# Editing a minibinder against MntR

A tyrosine sits between a proline and an arginine on a loop of MntR, a bacterial manganese-responsive transcriptional regulator. This loop and a nearby helix form the site for a 77-residue helical binder.

Target sequence: MNEAGNTPSNRKPTTRRRTKDARRSAAVEQQARRHGRIREDHSAETAEDYVELIAQLIAEHGEARTVDLAARLGVSHVTVTRTIARLQRDGFVNSEPYRSIFLTDRGRELAERAKERHRLVVAFLRRLGVSQAAAETDAEGIEHHISEETIAAFRRFVERGA

Starting binder: SIDELIERIFKVGEKLYEKKKKNKDDPNIKEMEKLYFKMQNLVIAYFEQEDDGDKDMLKKILKEMEKYYKEFEKLFQ

Every structure and effect here is computed, with nothing measured. Each trial edits the parent sequence, meaning the best design so far.

## Phe10Tyr + Asn41Asp + Asp51Leu

True or false: this variant is predicted to outperform the parent sequence. False, it underperforms, with no reliable pose. In the parent, Phe10 on the first helix lies against target His77, Val78 and Thr81, while Asp51 on the second pairs with target Arg86 and Arg89. Burying a hydroxyl or removing that charge could each be costly.

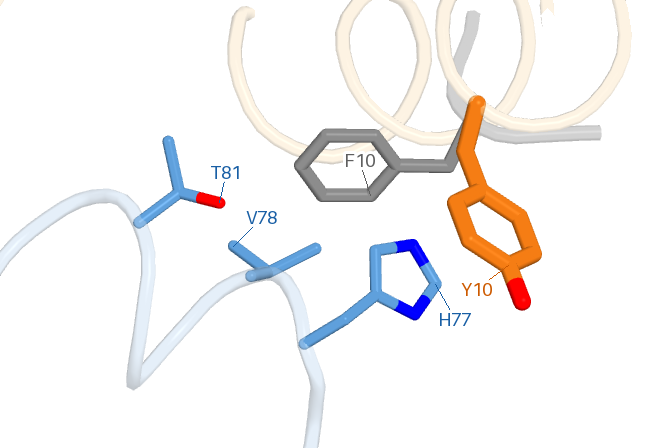
Phe10Tyr beside His77, Val78 and Thr81, with the old side chain gray, the new one orange and target residues blue. In every panel, a dashed line is a polar contact in that particular model; a bond that most other predictions lack is treated as absent in the text.

## Asp3Glu + Glu7Tyr + Phe47Trp

How does this variant compare in predicted affinity? It falls short, and its placement is uncertain. The parent's Asp3 forms a salt bridge with target Arg82, Glu7 grazes target Val78, and Phe47 rests on target Thr81 and Arg82. Larger side chains may crowd this helix.

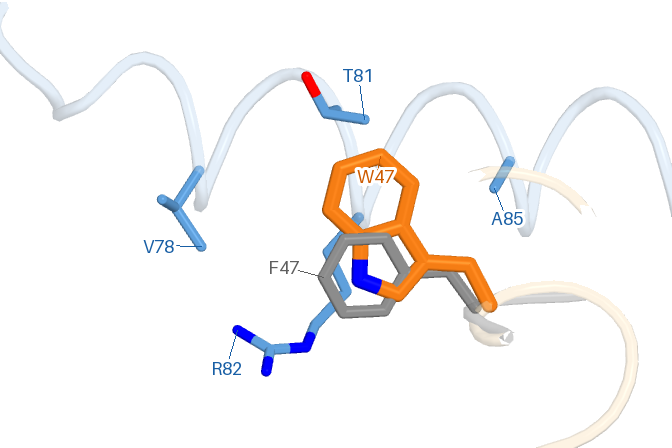
Phe47Trp, overlaid on the earlier pose, near target Val78, Thr81, Arg82 and Ala85.

## Phe10Leu + Tyr36Leu + Phe47Tyr

Does predicted binding survive these edits intact? No, it weakens, and no dependable pose emerges. Both phenylalanines facing the target helix change, along with Tyr36, which has no steady contact, so the cause is unresolved.

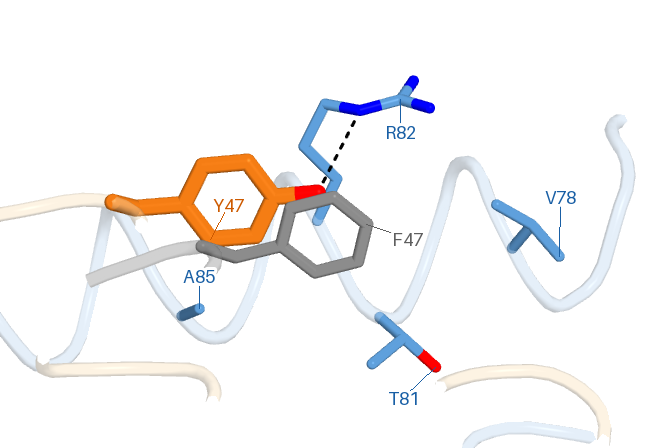
Phe47Tyr near target Val78, Thr81, Arg82 and Ala85.

## Asp3Trp + Glu48Ala + Glu50Ser

How is this variant expected to bind? More weakly than the parent, without a settled pose. The edits remove acids that pair with target Arg82 (Asp3, Glu50) and Arg86 (Glu50) or hydrogen-bond to target Gln88 (Glu48). This arginine-rich helix probably prefers acidic partners.

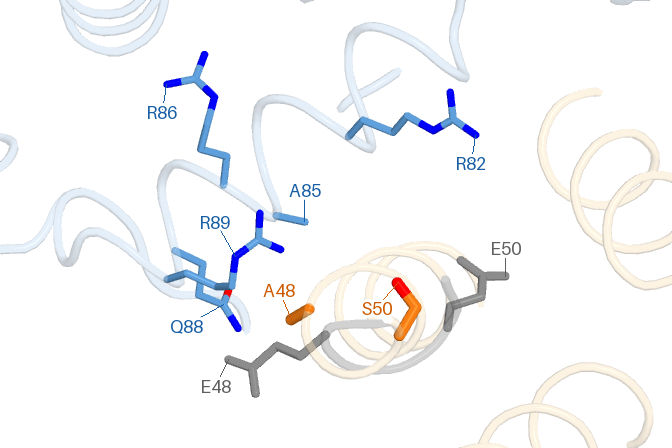
Glu48Ala + Glu50Ser near target Arg82, Ala85, Arg86, Gln88 and Arg89.

## Phe37Met

Does Phe37Met reduce predicted binding? No, binding roughly holds, and the parent stays. Methionine keeps the contact with target Pro97, but the pose shifts: binder Phe10 leaves target Val78 and Thr81 for Thr66, Val67 and Arg99.

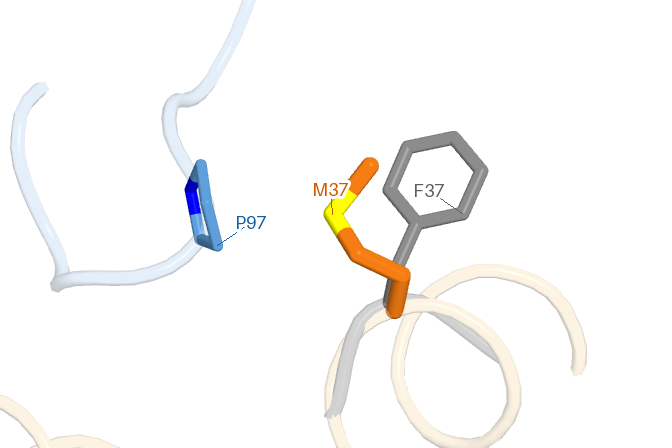
Phe37Met beside target Pro97, with the old binder overlaid on the new pose.

## Phe10Leu

True or false: Phe10Leu is predicted to outperform the parent. True, and it is carried forward. Leucine touches the same target residues, His77, Val78 and Thr81, so a smaller hydrophobic side chain may simply fit better. This also points to the other two edits as the trouble in the earlier Phe10Leu combination.

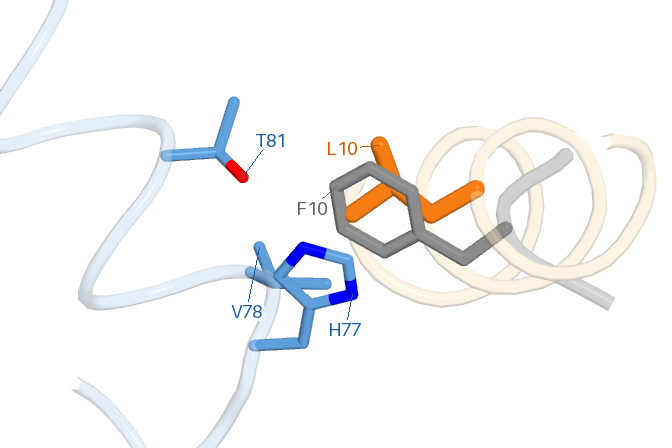
Phe10Leu against target His77, Val78 and Thr81.

## Ile6Met

How does Ile6Met compare in predicted affinity? It falls far short, leaving no trustworthy pose. The binder's Ile6 sits against target Val78, a contact that may need a compact, branched side chain more than a long, flexible one.

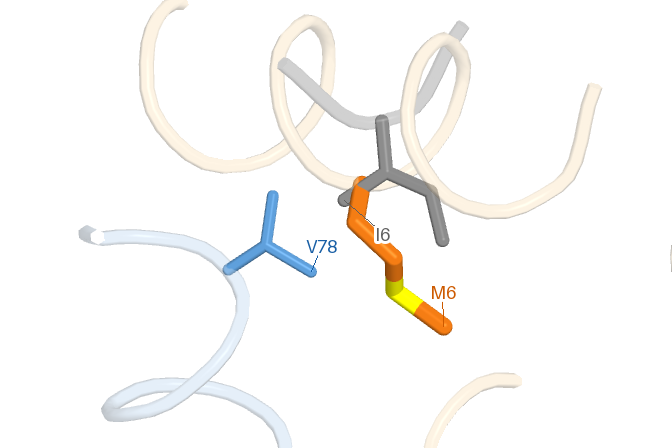
Ile6Met beside target Val78.

## Glu14Asp + Gln40Tyr + Asp56Ala

Does predicted binding survive these edits intact? Yes, it improves greatly, and all three join the parent sequence. Where Gln40 touches target Pro97, Tyr40 also meets Glu96 and hydrogen-bonds to Ser95. Asp14 brushes target Val67 and His77, where Glu14 has no steady contact, and position 56 on the third helix stays clear. Binder Glu33, Tyr36 and Phe37 gain loop contacts too. Broader loop coverage is a plausible cause, though no edit is isolated.

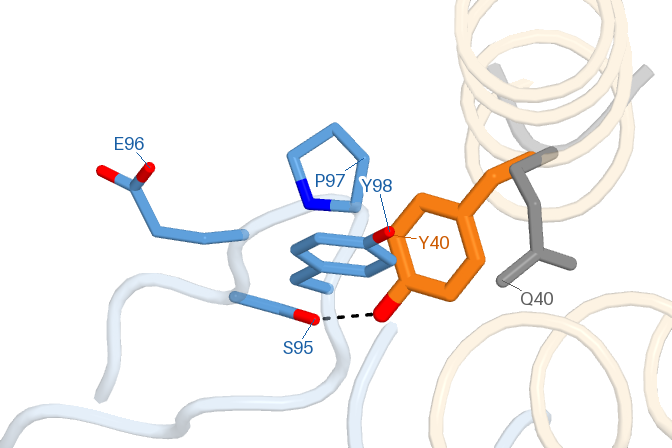
Gln40Tyr along target Ser95, Glu96, Pro97 and Tyr98.

## Tyr36Ser + Asn41Met + Phe47Trp

How is this variant expected to bind? Far more weakly. Ser36 keeps target Tyr98 but loses Pro97, Met41 makes no steady contact, and Trp47 retains phenylalanine's partners. Binder Asp3, Ile6 and Glu7 lose their hold on the target helix, perhaps displaced by the larger ring.

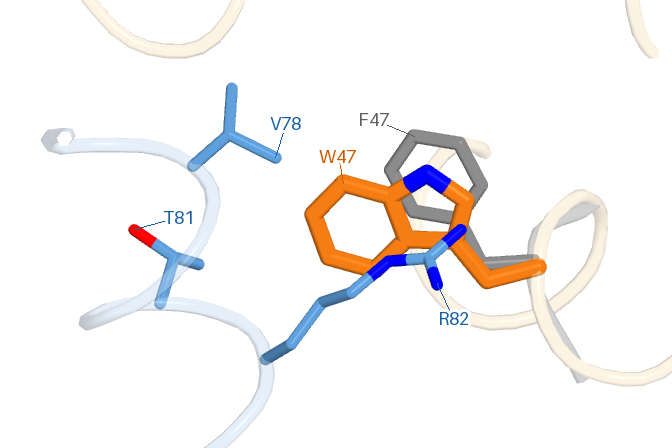
Phe47Trp near target Val78, Thr81 and Arg82, with the old binder overlaid on the new pose.

## Asp51Glu

Does Asp51Glu reduce predicted binding? Yes, it does. The charge is unchanged, yet the salt bridge to target Arg86 disappears, as does binder Asp3's bridge to Arg82. The longer side chain may misplace its acid group.

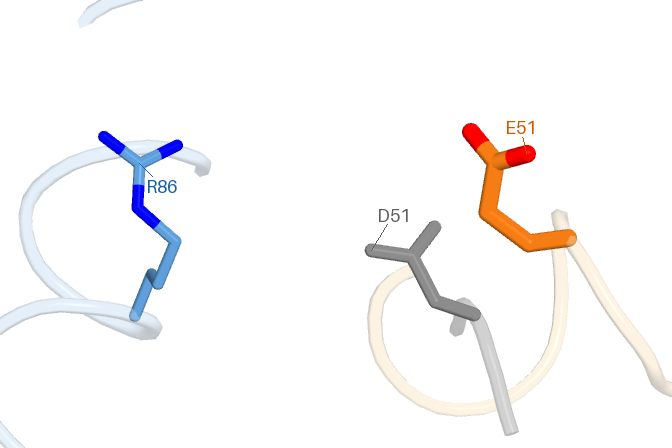
Asp51Glu near target Arg86.

## Phe37Met

True or false: Phe37Met is predicted to outperform the present parent. False, it underperforms. Phe37 now touches both Pro97 and Tyr98 of the target, while methionine reaches only Pro97. That extra contact may explain why a formerly neutral edit now has a cost.

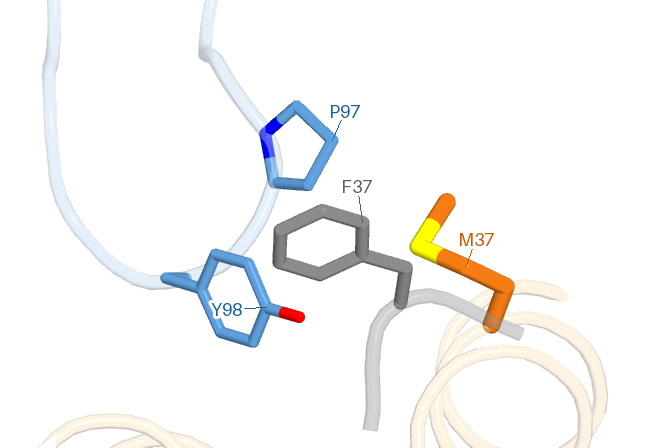
Phe37Met beside target Pro97 and Tyr98.

## Phe47Ile

How does Phe47Ile compare in predicted affinity? It falls short. Isoleucine keeps target Thr81 and Arg82 but loses Val78, suggesting that the ring's reach matters as well as its hydrophobicity.

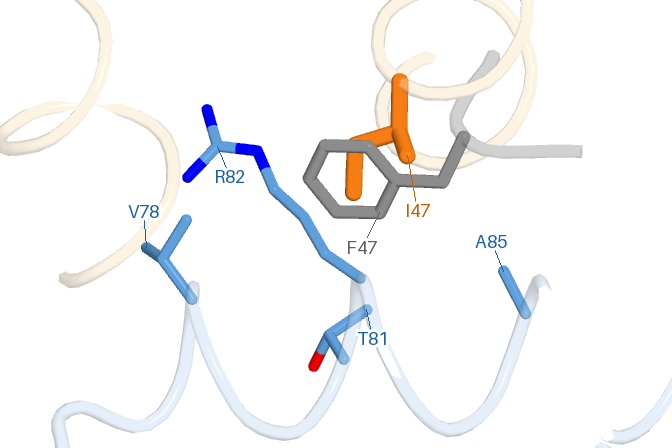
Phe47Ile near target Val78, Thr81, Arg82 and Ala85.

## Leu10Thr

Does predicted binding survive Leu10Thr intact? No, it weakens sharply, and the pose becomes uncertain. Threonine is probably too short and polar to cover target His77, Val78 and Thr81 as leucine or phenylalanine does.

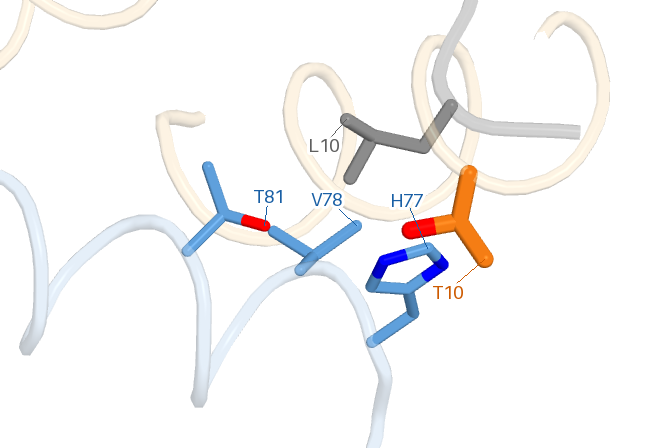
Leu10Thr, overlaid on the earlier pose, near target His77, Val78 and Thr81.

## Asp3Asn + Leu10Lys + Tyr17Phe

How is this variant expected to bind? Far more weakly, with no credible pose. Asn3 lacks the charge that pairs with target Arg82, Lys10 brings charge to the patch around target Val78, and Phe17 drops a hydroxyl near target Arg65. Lysine is a likely cause, but is not tested alone.

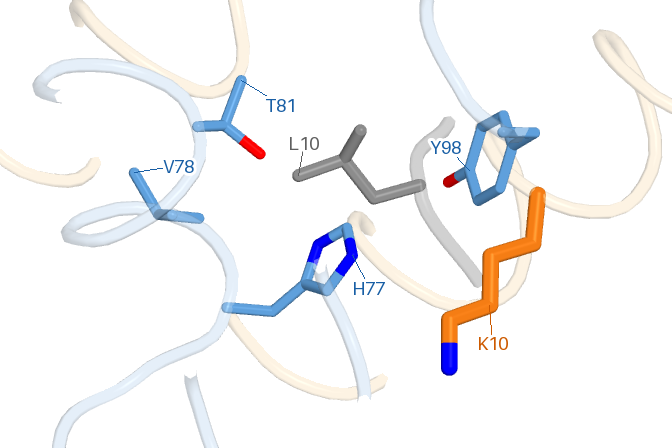
Leu10Lys with target His77, Val78, Thr81 and Tyr98.

## Phe47Gln

Does Phe47Gln reduce predicted binding? Yes, it does. Glutamine hydrogen-bonds to target Thr81 and the backbone of Val78 and Arg82, but these bonds apparently fail to replace the ring's packing across all three.

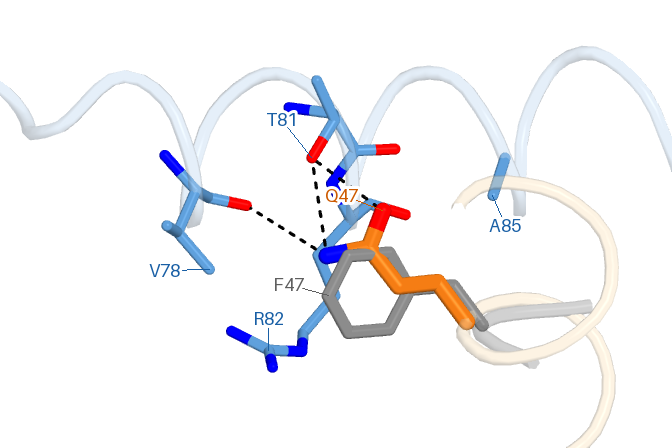
Phe47Gln near target Val78, Thr81, Arg82 and Ala85.

## Lys20Glu

True or false: Lys20Glu is predicted to outperform the parent. True, and it is carried forward. Lysine only grazes target Tyr98, whereas glutamate lies against it, hydrogen-bonds to it and forms a salt bridge with target Arg99. Reversing the charge likely turns repulsion into attraction. Binder Glu7 also gains target Ser76 and His77, while Asp3 loses Arg82 and Tyr40 loses Ser95 and Glu96.

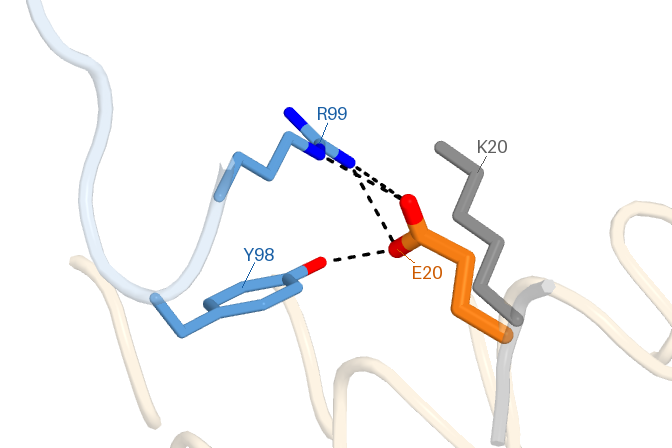
Lys20Glu beside target Tyr98 and Arg99, with the old binder overlaid on the new pose.

## Leu16Ala

How does Leu16Ala compare in predicted affinity? It falls short. Alanine still touches target Tyr98 but presumably covers less of its ring, and binder Glu7 loses target Ser76 and His77.

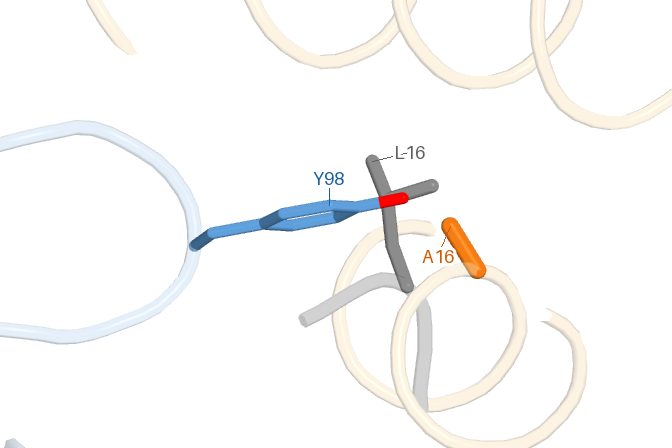
Leu16Ala beside target Tyr98.

## Lys11Leu

Does predicted binding survive Lys11Leu intact? No, it weakens. Both side chains touch target His77. Binder Glu7 loses target Ser76 while Asp14 gains a salt bridge to target Arg65, so the contacts offer no clear explanation.

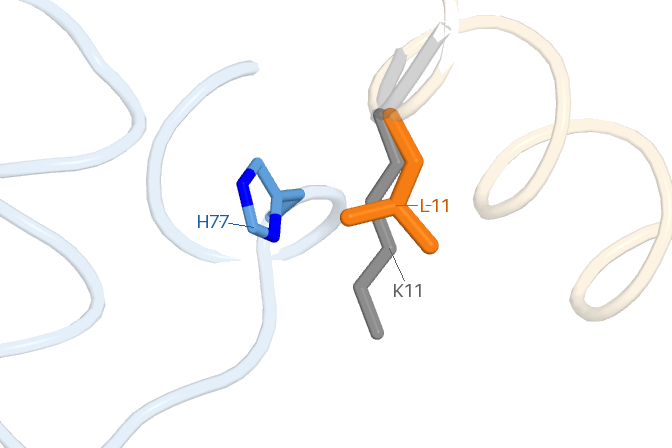
Lys11Leu beside target His77.

## Asp14Glu + Phe37Met + Phe47Ile

How is this variant expected to bind? Far more weakly. Glu14 trades hydrogen bonds with target Arg65 and His77 for a salt bridge to Arg65. Met37 loses target Tyr98, and Ile47 keeps only target Arg82. Those two edits each hurt the preceding parent alone, so Glu14's share is unknown.

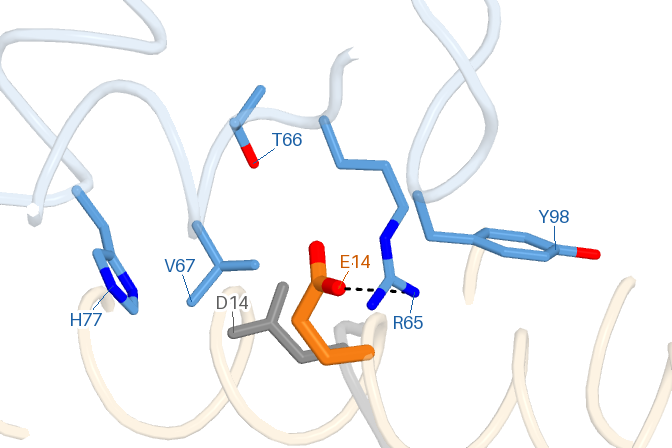
Asp14Glu near target Arg65, Thr66, Val67, His77 and Tyr98.

## What MntR wants from a binder

The best design carries Phe10Leu + Glu14Asp + Lys20Glu + Gln40Tyr + Asp56Ala. It has a confidently modelled interface and is predicted to bind far better than the start.

Final binder: SIDELIERILKVGDKLYEKEKKNKDDPNIKEMEKLYFKMYNLVIAYFEQEDDGDKAMLKKILKEMEKYYKEFEKLFQ

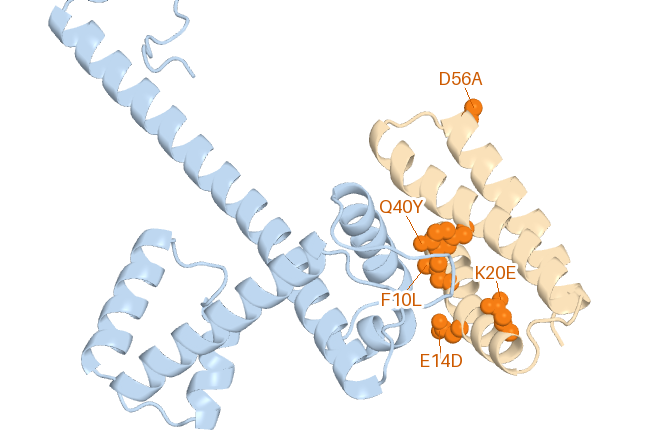
The final complex, with the target pale blue, the binder pale orange and the changed side chains as orange spheres.

Against the target helix at His77, Val78, Thr81 and Arg82, the predictions favor closely fitted hydrophobic side chains: binder Ile6, Leu10 and Phe47. Around Pro97 and Tyr98 of the target loop, they favor Leu16 and aromatic rings at 36, 37 and 40, though only 16 and 37 are tested singly.

Polar groups complete the modelled interface. Binder Glu20 and Glu33 pair with target Arg99, Glu18 with Arg65, and Glu50 with Arg82. Binder Glu7 and Asp14 hydrogen-bond around target His77, and Tyr17 to target Glu63 and Ser100. The predictions also favor keeping Lys11 and Asp51, although the final contacts do not show why.

They argue against polar replacements at binder positions 10 and 47, methionine at 6 or 37, a small side chain at 16, and lysine facing target Arg99. Even an edit that adds hydrogen bonds can lower predicted affinity when it gives up a well-placed ring.